Interviewer: The starting design is a 119-residue nanobody against a bacterial DUF1905 domain-containing protein.

The target sequence is: MKNEGMKFEFSAKPYHYSATEGMVGWVFVSLPKEISIDIRNIFKCLEEGWGRLKVTAIIGNTQWQTAIWFDTKQDTYLLPLKAAVRKKECIELNKPLQVIVCV

The starting binder is: EVKLVESGGGLVQPGGSLRLSCAASGFNFLTLYSGWYRQTPGKQRDLVADISMYGSTNYGDSVKGRFTISRDNTKNTVYLQMNSLKPEDTAVYYCARLILTGDSYGDYWGQGTQVTVSS

This is the structural model for those sequences.
């Protein structure tokens, strides 16, 4: 309660996910498991339905409001990378990307 | 626009089974979570079961072991198999999804289907 906005910095490789071949997919990063567990331990009381946690995400020079979602099977949070951010920051799939998530 | 359509509700005797379906239609969306909720008159909607896009499942305590959530991504459909039904399971059942569309996200709900468990 002394820190009003904690920053979590990590490296992750963006990946494409589609529910089935031929359907629209989305690009995500998964937060590292250790960071995901730390975030959840600190902020679980702020989670909304389905493990949803509002965050500010920062990549390069771009900052945006979004959410992360905890998947209990993987014990990681997922962060969707919206198309405008990917275009502005020239984000490529499967290449290391530095990300900051402020909770 | 994304629409959710439930089916499979009805009247069944105690001990019986029903299978609910929730088909999603629309363009340019991705489902992060699908779930089933139920509501009796005068009460809030209660979580029955949910499933994540990676297949992680969660169940309400009163239905664990009797109900199974599953999905068929090729049909964009989520199922709730309800076995060993009890009168206490009588409710309107709603499917719900957390969906990404464009650069946004939101919760979508079906219109509900009645399940009645009675002699």
């Amino acid at each position: 309660m002394k820190n009003e906005g904690m920053k979590f910095e990590f490296s992750a490789k963006p990946y494409h996910y589609s529910a089935t071949e031929g359907m629209v997919g989305w690009v995500f990063v998964s937060l590292p498991k250790e960071i995901s567990i730390d975030i959840r331990n600190i902020f679980k009381c702020l989670e909304e339905g389905w493990g949803r946690l509002k965050v500010t995400a920062i990549i390069g020079n771009t900052q945006w409001q979004t959410a992360i979602w905890f998947d209990t099977k993987q014990d990681t949070y997922l962060l969707p990378l919206k198309a405008a951010v990917r275009k502005k920051e020239c984000i490529e799939l499967n290449k290391p990307l530095q990300v900051i998530v402020c909770v | 626009e994304v629409k959710l359509v439930e089916s499979g509700g009805g009247l069944v005797q105690p001990g019986g089974s029903l299978r609910l379906s929730c088909a999603a239609s629309g363009f340019n969306f991705l489902t992060l979570y699908s779930g089933w909720y139920r509501q009796t008159p005068g009460k809030q909607r209660d979580l029955v079961a949910d499933i994540s896009m990676y297949g992680s499942t969660n169940y309400g305590d009163s239905v664990k072991g009797r109900f199974t959530i599953s999905r068929d991504n090729t049909k964009n459909t989520v199922y709730l198999q309800m076995n060993s039904l009890k009168p206490e399971d009588t409710a309107v059942y709603y499917c719900a999804r957390l969906i990404l569309t464009g650069d946004s996200y939101g919760d979508y709900w079906g219109q509900g289907t009645q399940v009645t468990v009675s002699s």

How does it sit?

Designer: Nothing here is measured; all structures and binding outcomes are a model's predictions. Numbering is sequential along each chain, not by an antibody scheme.

The binder covers a largely aromatic surface. Its L30, L32 and L100 gather around target F28, while Y33, Y37, D50, A96 and L98 surround target W50. CDR2 reaches target Y17, D71 and K73, and binder D107 forms a salt bridge with target R52.

Interviewer: Binder L30, in CDR1, touches target Y17, W26 and F28. Binder Y54, in CDR2, lies against target Y17, D71 and L78 and hydrogen-bonds to Y15 and, through its backbone, K73. What's the binding outcome of L30F with Y54F?

Designer: A predicted improvement, so this becomes the template, the best design so far and the basis for further replacements. F30 adds target G25, F54 keeps its packing without the hydrogen bonds, and binder M53 gains target L78. Fuller nonpolar packing may help, though this design cannot separate the two replacements.

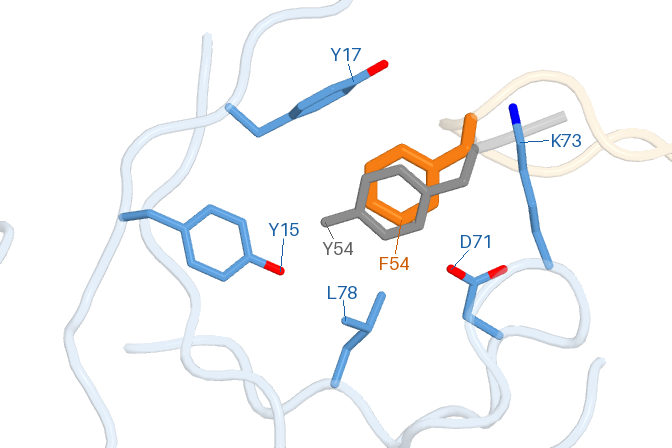
Y54F is shown with the old side chain gray, the new one orange, and target Y15, Y17, D71, K73 and L78 blue. Throughout, dashed lines are the polar contacts of just the one model drawn; some don't hold up in repeat predictions, and the text doesn't count them.

Interviewer: In CDR1, F29 grazes target V24 and G35 grazes target W50. Should the F29A, G35F design bind worse than the template?

Designer: Yes, it is predicted to be far worse, so the template stays. A29 still grazes V24. F35 presses against target W50, but binder D50 loses its packing and hydrogen bond there. The added ring may crowd an occupied site.

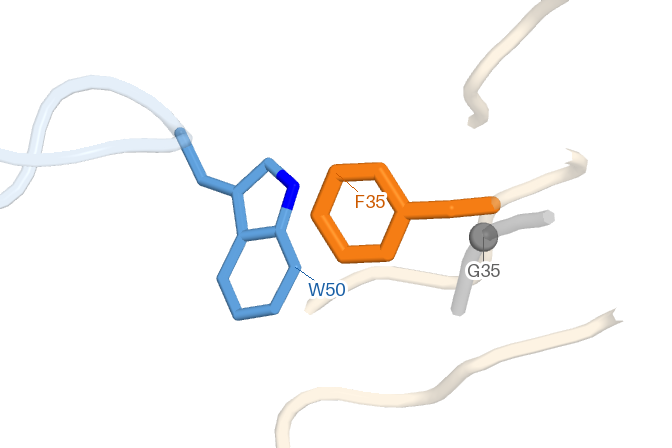
G35F is shown beside target W50.

Interviewer: Binder S56, in CDR2, lightly touches target T72 and K73, while Y105, in CDR3, rests on target A67 and W69. Does S56F with Y105S make a better binder?

Designer: No, a much poorer one in the predictions, and neither is kept. F56 meets target K73, while S105 retains W69 but loses A67. Serine probably covers that strand less well than tyrosine, though F56 may share the blame.

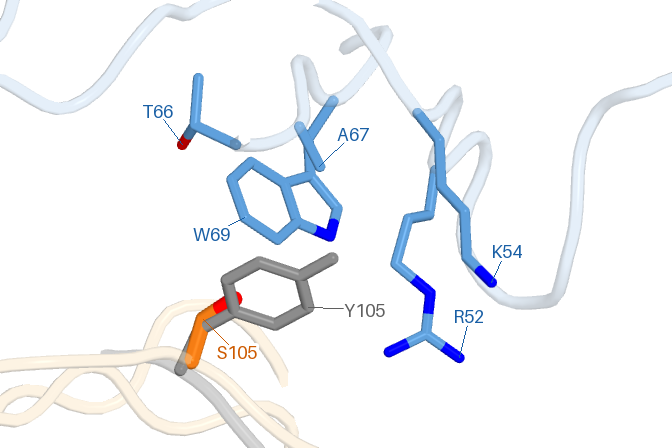
Y105S is shown with target R52, K54, T66, A67 and W69.

Interviewer: Binder F30 contacts target Y17, G25, W26 and F28, and A96, in CDR3, just reaches target W50. What would you expect from F30P with A96K?

Designer: Expect much weaker binding, so we keep the template. P30 gains target V24 but loses Y17 and F28, and K96 lies against W50. Binder M53 and L100 also lose target L78 and P80, respectively. Proline may distort CDR1, and lysine may put a charge somewhere too enclosed.

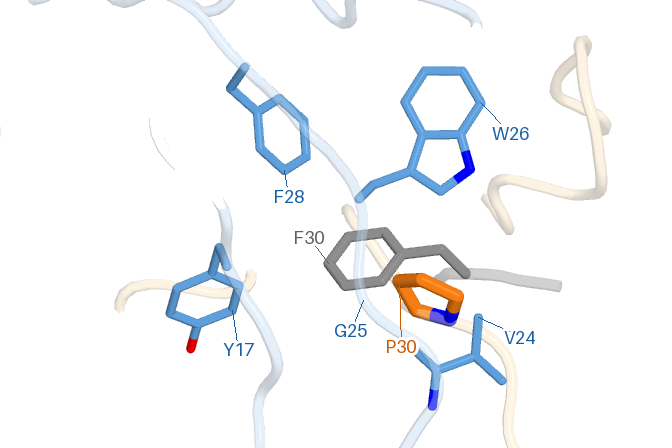
F30P is shown with target Y17, V24, G25, W26 and F28.

Interviewer: Binder L98, in CDR3, touches target W50 and W69. Is binding impaired by L98A?

Designer: Not at all; predicted binding is enhanced, and A98 joins the template. It keeps target W50 and gives up W69, so the contacts don't explain the gain. Perhaps leucine is too bulky beside the two tryptophans.

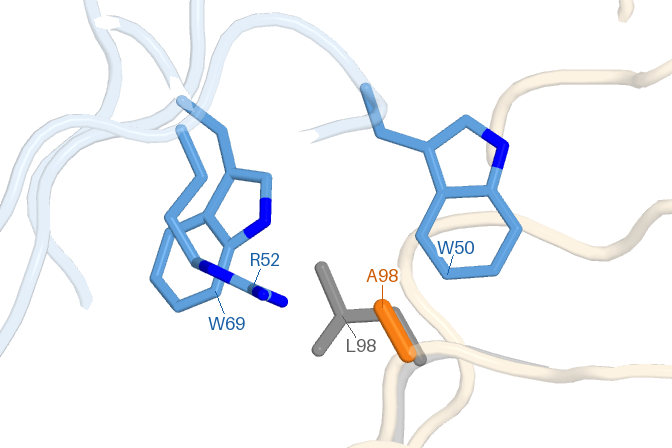
L98A is shown with target W50, R52 and W69.

Interviewer: Binder F30 spans target Y17, G25, W26 and F28, and F54 meets target Y17, D71 and L78. Does reverting both, with F30L and F54Y, sacrifice binding strength?

Designer: Yes, a great deal of predicted strength, so both phenylalanines stay. L30 loses target G25, and binder M53 loses target L78. Binder Y54 and S56 gain hydrogen bonds to target Y15 and D71, respectively, which apparently cannot make up for the lost packing.

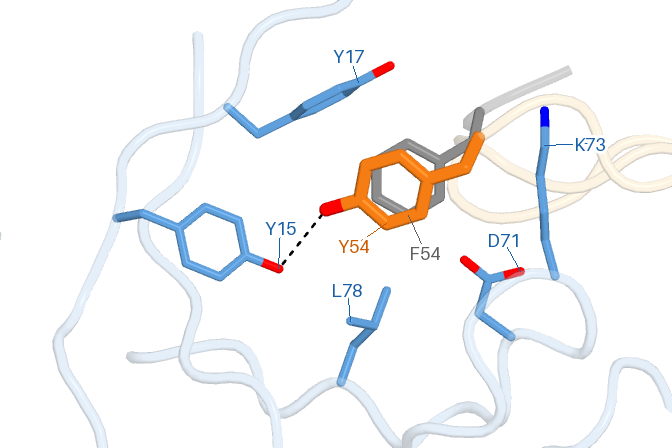
F54Y is shown with target Y15, Y17, D71, K73 and L78.

Interviewer: Binder F30 covers that same patch, while Y33, also in CDR1, contacts target W50 and W69 and hydrogen-bonds to the F70 backbone. What's the outcome of F30W with Y33I?

Designer: A large reduction in predicted binding, leaving the template unchanged. W30 adds target S18 and V24, and binder Y37 gains a hydrogen bond to target W50, but I33 retains only W50. Losing the ring at 33 may be costly, or tryptophan may be oversized at 30.

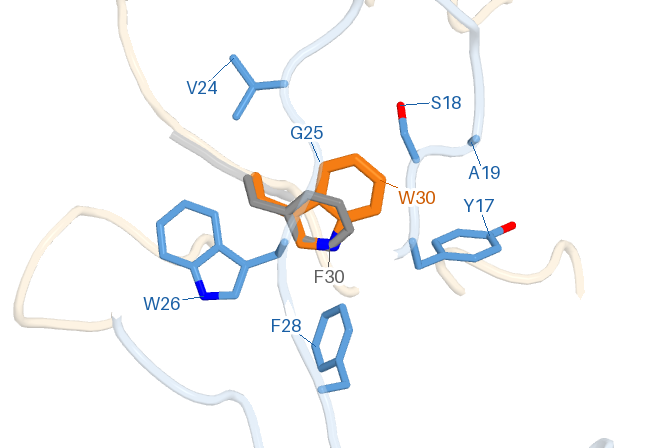
F30W is shown with target Y17, S18, A19, V24, G25, W26 and F28.

Interviewer: In CDR3, R97 skims target W50 and D107 pairs with target R52. Should R97W with D107M bind worse than the template?

Designer: Yes, far worse by prediction, so both are dropped. W97 still only skims target W50, M107 rests on W50 with no salt bridge, and binder L100 loses target W69. The missing charge pair is a likely cause, although tryptophan could also disturb the loop.

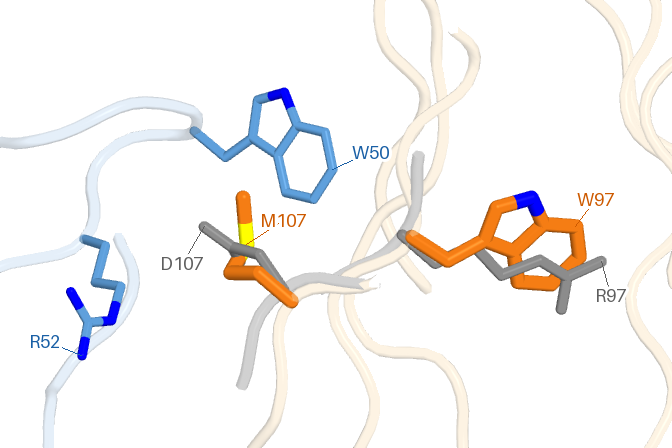
D107M and R97W are shown with target W50 and R52.

Interviewer: Binder F54 sits against target Y17, D71 and L78. Does F54Y alone make a better binder?

Designer: No, the two are predicted to be on par, and F54 stays. Y54 trades target L78 for K73, and binder N73 gains a hydrogen bond to target T20. Since the hydroxyl is tolerated alone, the double reversion probably suffers mainly from F30L.

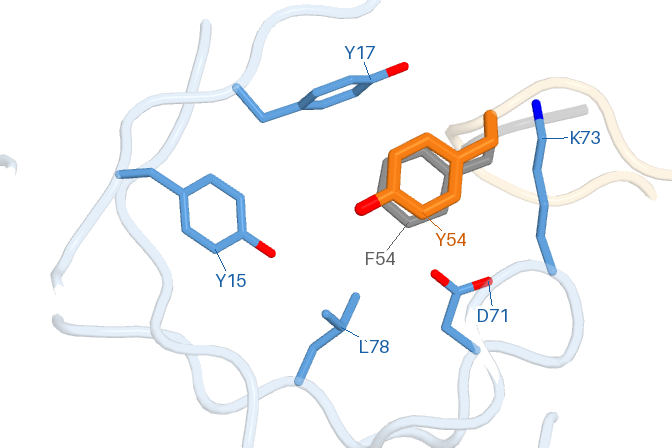
F54Y is shown among target Y15, Y17, D71, K73 and L78.

Interviewer: Binder N28, in CDR1, brushes target V24 and W26, and F54 has the contacts just described. What would you expect from N28G with F54Y?

Designer: Expect roughly unchanged binding, so the template stands. G28 has no lasting contact. Y54 keeps target Y17 and hydrogen-bonds to Y15, while binder N73 again bonds to target T20. The asparagine at 28 seems to contribute little.

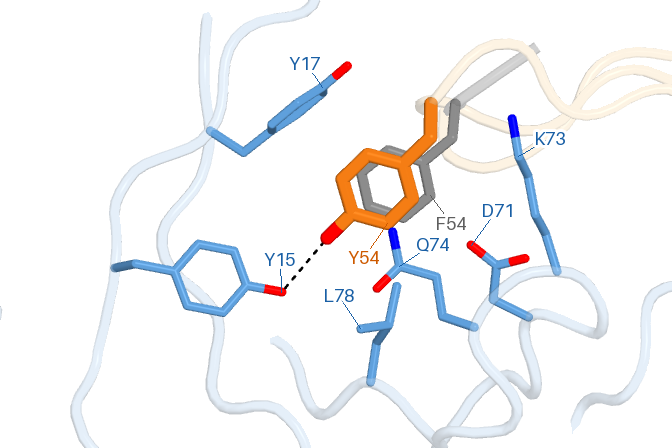
F54Y is shown with target Y15, Y17, D71, K73, Q74 and L78.

Interviewer: Binder Y33 lies against target W50 and W69 and bonds to the F70 backbone, while T101, in CDR3, grazes target W26. Is binding impaired by Y33F with T101S?

Designer: No, modelled binding is enhanced, and both enter the template. F33 keeps both tryptophans without the hydrogen bond, and S101 still grazes W26. Binder S52 gains a bond to target D71, and F54 adds target Y15 and Q74. Meanwhile binder D50 loses its bond to target W50, and L100 loses target W69. The ring at 33 seems to matter more than its hydroxyl, but either replacement could supply the gain.

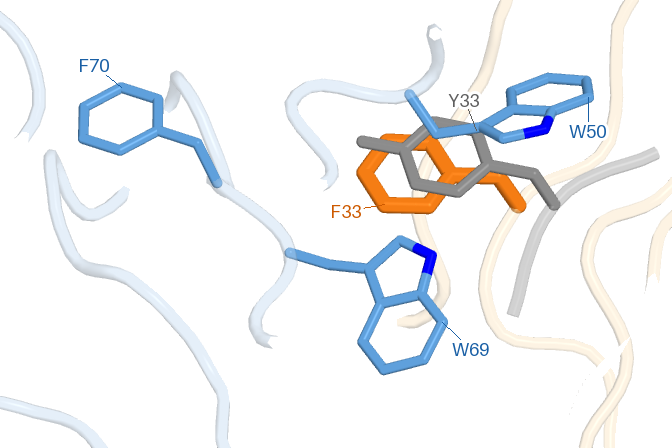
Y33F is shown with target W50, W69 and F70.

Interviewer: In CDR2, S52 and S56 both hydrogen-bond to target D71, and S56 also touches target K73 and bonds to its backbone. Does S52R with S56E sacrifice strength?

Designer: Yes, predicted strength falls, so the serines stay. Binder R52 meets target W50 and bonds to its backbone, and E56 bonds to target T72 and the K73 backbone. Neither bonds to D71, and binder F54 loses target Y15 and Q74. Small hydroxyl groups probably suit that aspartate, which glutamate could repel.

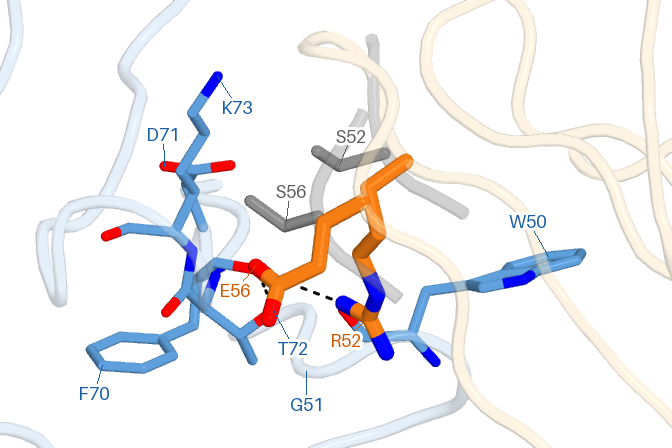
S56E and S52R are shown with target W50, G51, F70, D71, T72 and K73.

Interviewer: Binder S34, in CDR1, scarcely reaches target W50, while S56 bonds to target D71 and K73. What's the outcome of S34F with S56Y?

Designer: A reduction in computed binding, and neither is carried forward. F34 gains no real contact. Y56 touches and bonds to target K73, but both bonds to D71 disappear, as does CDR2 packing on target Y15 and L78. Added bulk may unsettle that loop.

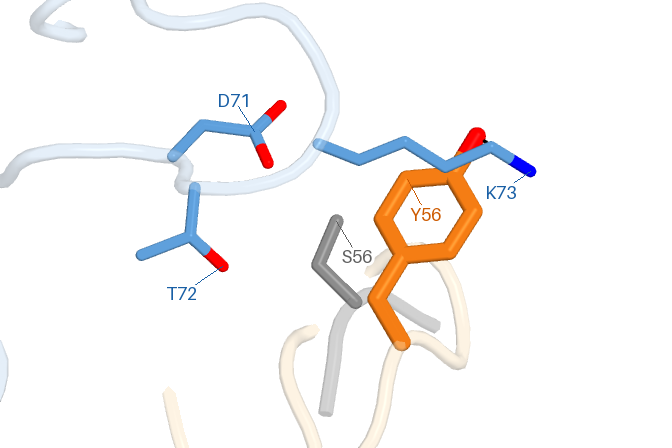
S56Y is shown with target D71, T72 and K73.

Interviewer: Binder M53 touches target Y17, F28 and L78, with a backbone bond to Y17. Binder F54 meets target Y15, Y17, D71, Q74 and L78. Is the M53F, F54Y design a better binder?

Designer: No, it is predicted to be poorer, and the template holds. F53 keeps methionine's contacts, but Y54 leaves target Y15, Y17, Q74 and L78, bonding instead to D71 and the F70 and T72 backbones. Binder S52 and S56 each lose a hydrogen bond. F54Y is neutral on the earlier template, so F53 or the pairing may be what displaces the ring.

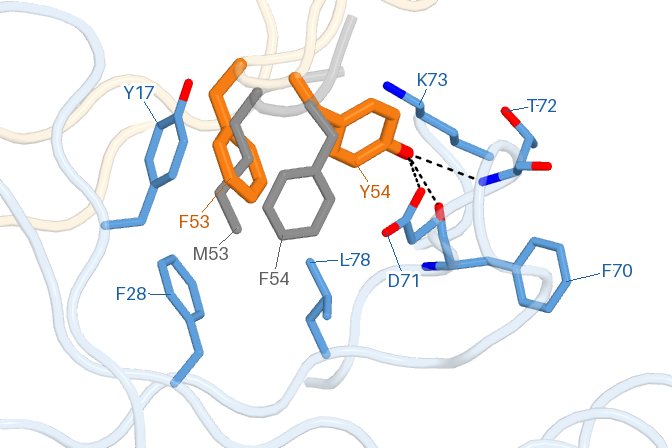
F54Y and M53F are shown with target Y17, F28, F70, D71, T72, K73 and L78.

Interviewer: Binder F54 has those same contacts, and D107 now hydrogen-bonds to target W50 besides pairing with target R52. Does F54W with D107A make a better binder?

Designer: No, a far poorer one by prediction, so neither is kept. W54 holds only target Y17 and D71, bonding to D71 while binder S52 and S56 cease to. A107 makes no stable contact. New bonds elsewhere, to target W50 and T66, apparently cannot compensate. The lost salt bridge is again a suspect, alongside the larger ring.

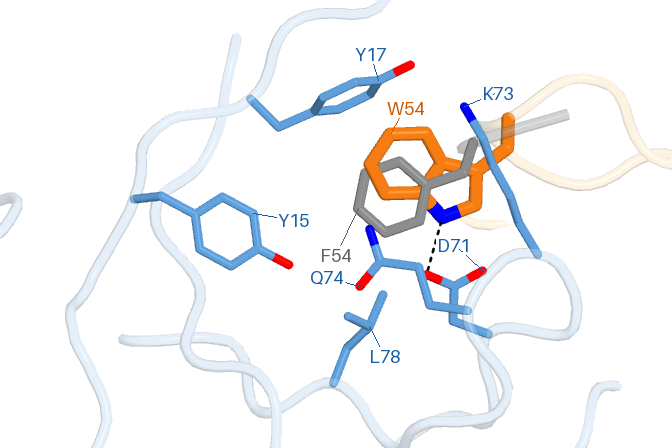
F54W is shown with target Y15, Y17, D71, K73, Q74 and L78.

Interviewer: Binder Y105 now lies across target R52, T66, A67 and W69. What would you expect from Y105W?

Designer: Expect about the same binding, so Y105 stays. W105 keeps those contacts and adds target K54. Tyrosine probably covers the useful surface already.

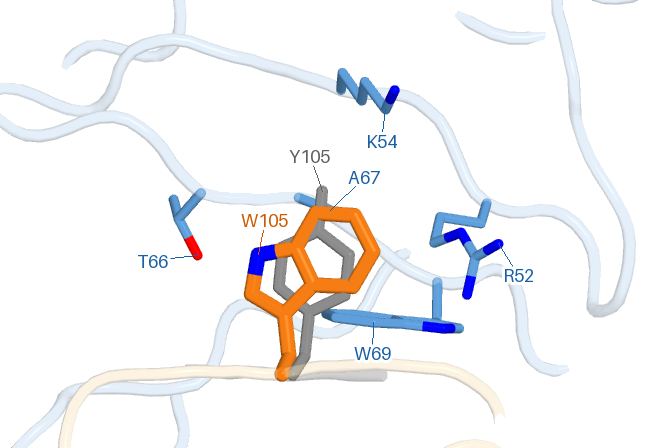
Y105W is shown with target R52, K54, T66, A67 and W69.

Interviewer: Which design is best overall?

Designer: The one carrying L30F, Y33F, Y54F, L98A and T101S, which is predicted to bind far better than the start, with a confidently modelled interface.

Its sequence is: EVKLVESGGGLVQPGGSLRLSCAASGFNFFTLFSGWYRQTPGKQRDLVADISMFGSTNYGDSVKGRFTISRDNTKNTVYLQMNSLKPEDTAVYYCARAILSGDSYGDYWGQGTQVTVSS

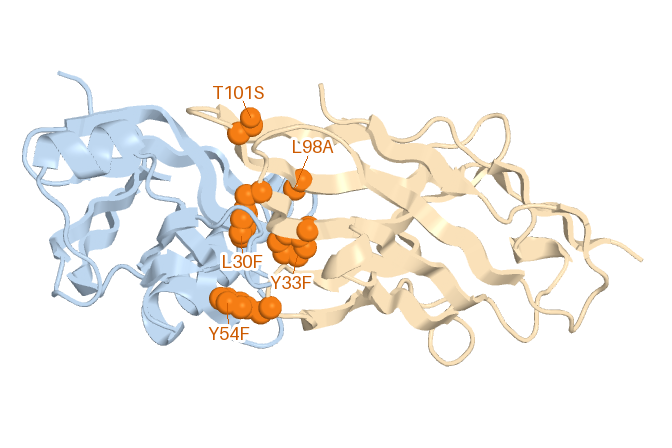
The whole final complex is shown with the target pale blue, the binder pale orange, and side chains that differ from the start as orange spheres.

Interviewer: What does this target want from a binder?

Designer: The predictions favor aromatic packing with a few polar anchors. On the binder, that means phenylalanine at 30 against target Y17, W26 and F28, and at 33 against target W50 and W69. Binder M53 and F54 cover target Y17 and L78, with tyrosine tolerated at 54 when methionine is beside it. Position 105 accepts tyrosine or tryptophan, while 98 prefers alanine to leucine. The anchors are binder S52 and S56 for target D71, and binder D107 for target R52.

The predictions disfavor shrinking the rings at binder 30, 33 or 105, removing the acid at 107, and adding bulk in CDR2 or around target W50. Those warnings come from paired replacements, so the blame on any one position is an inference.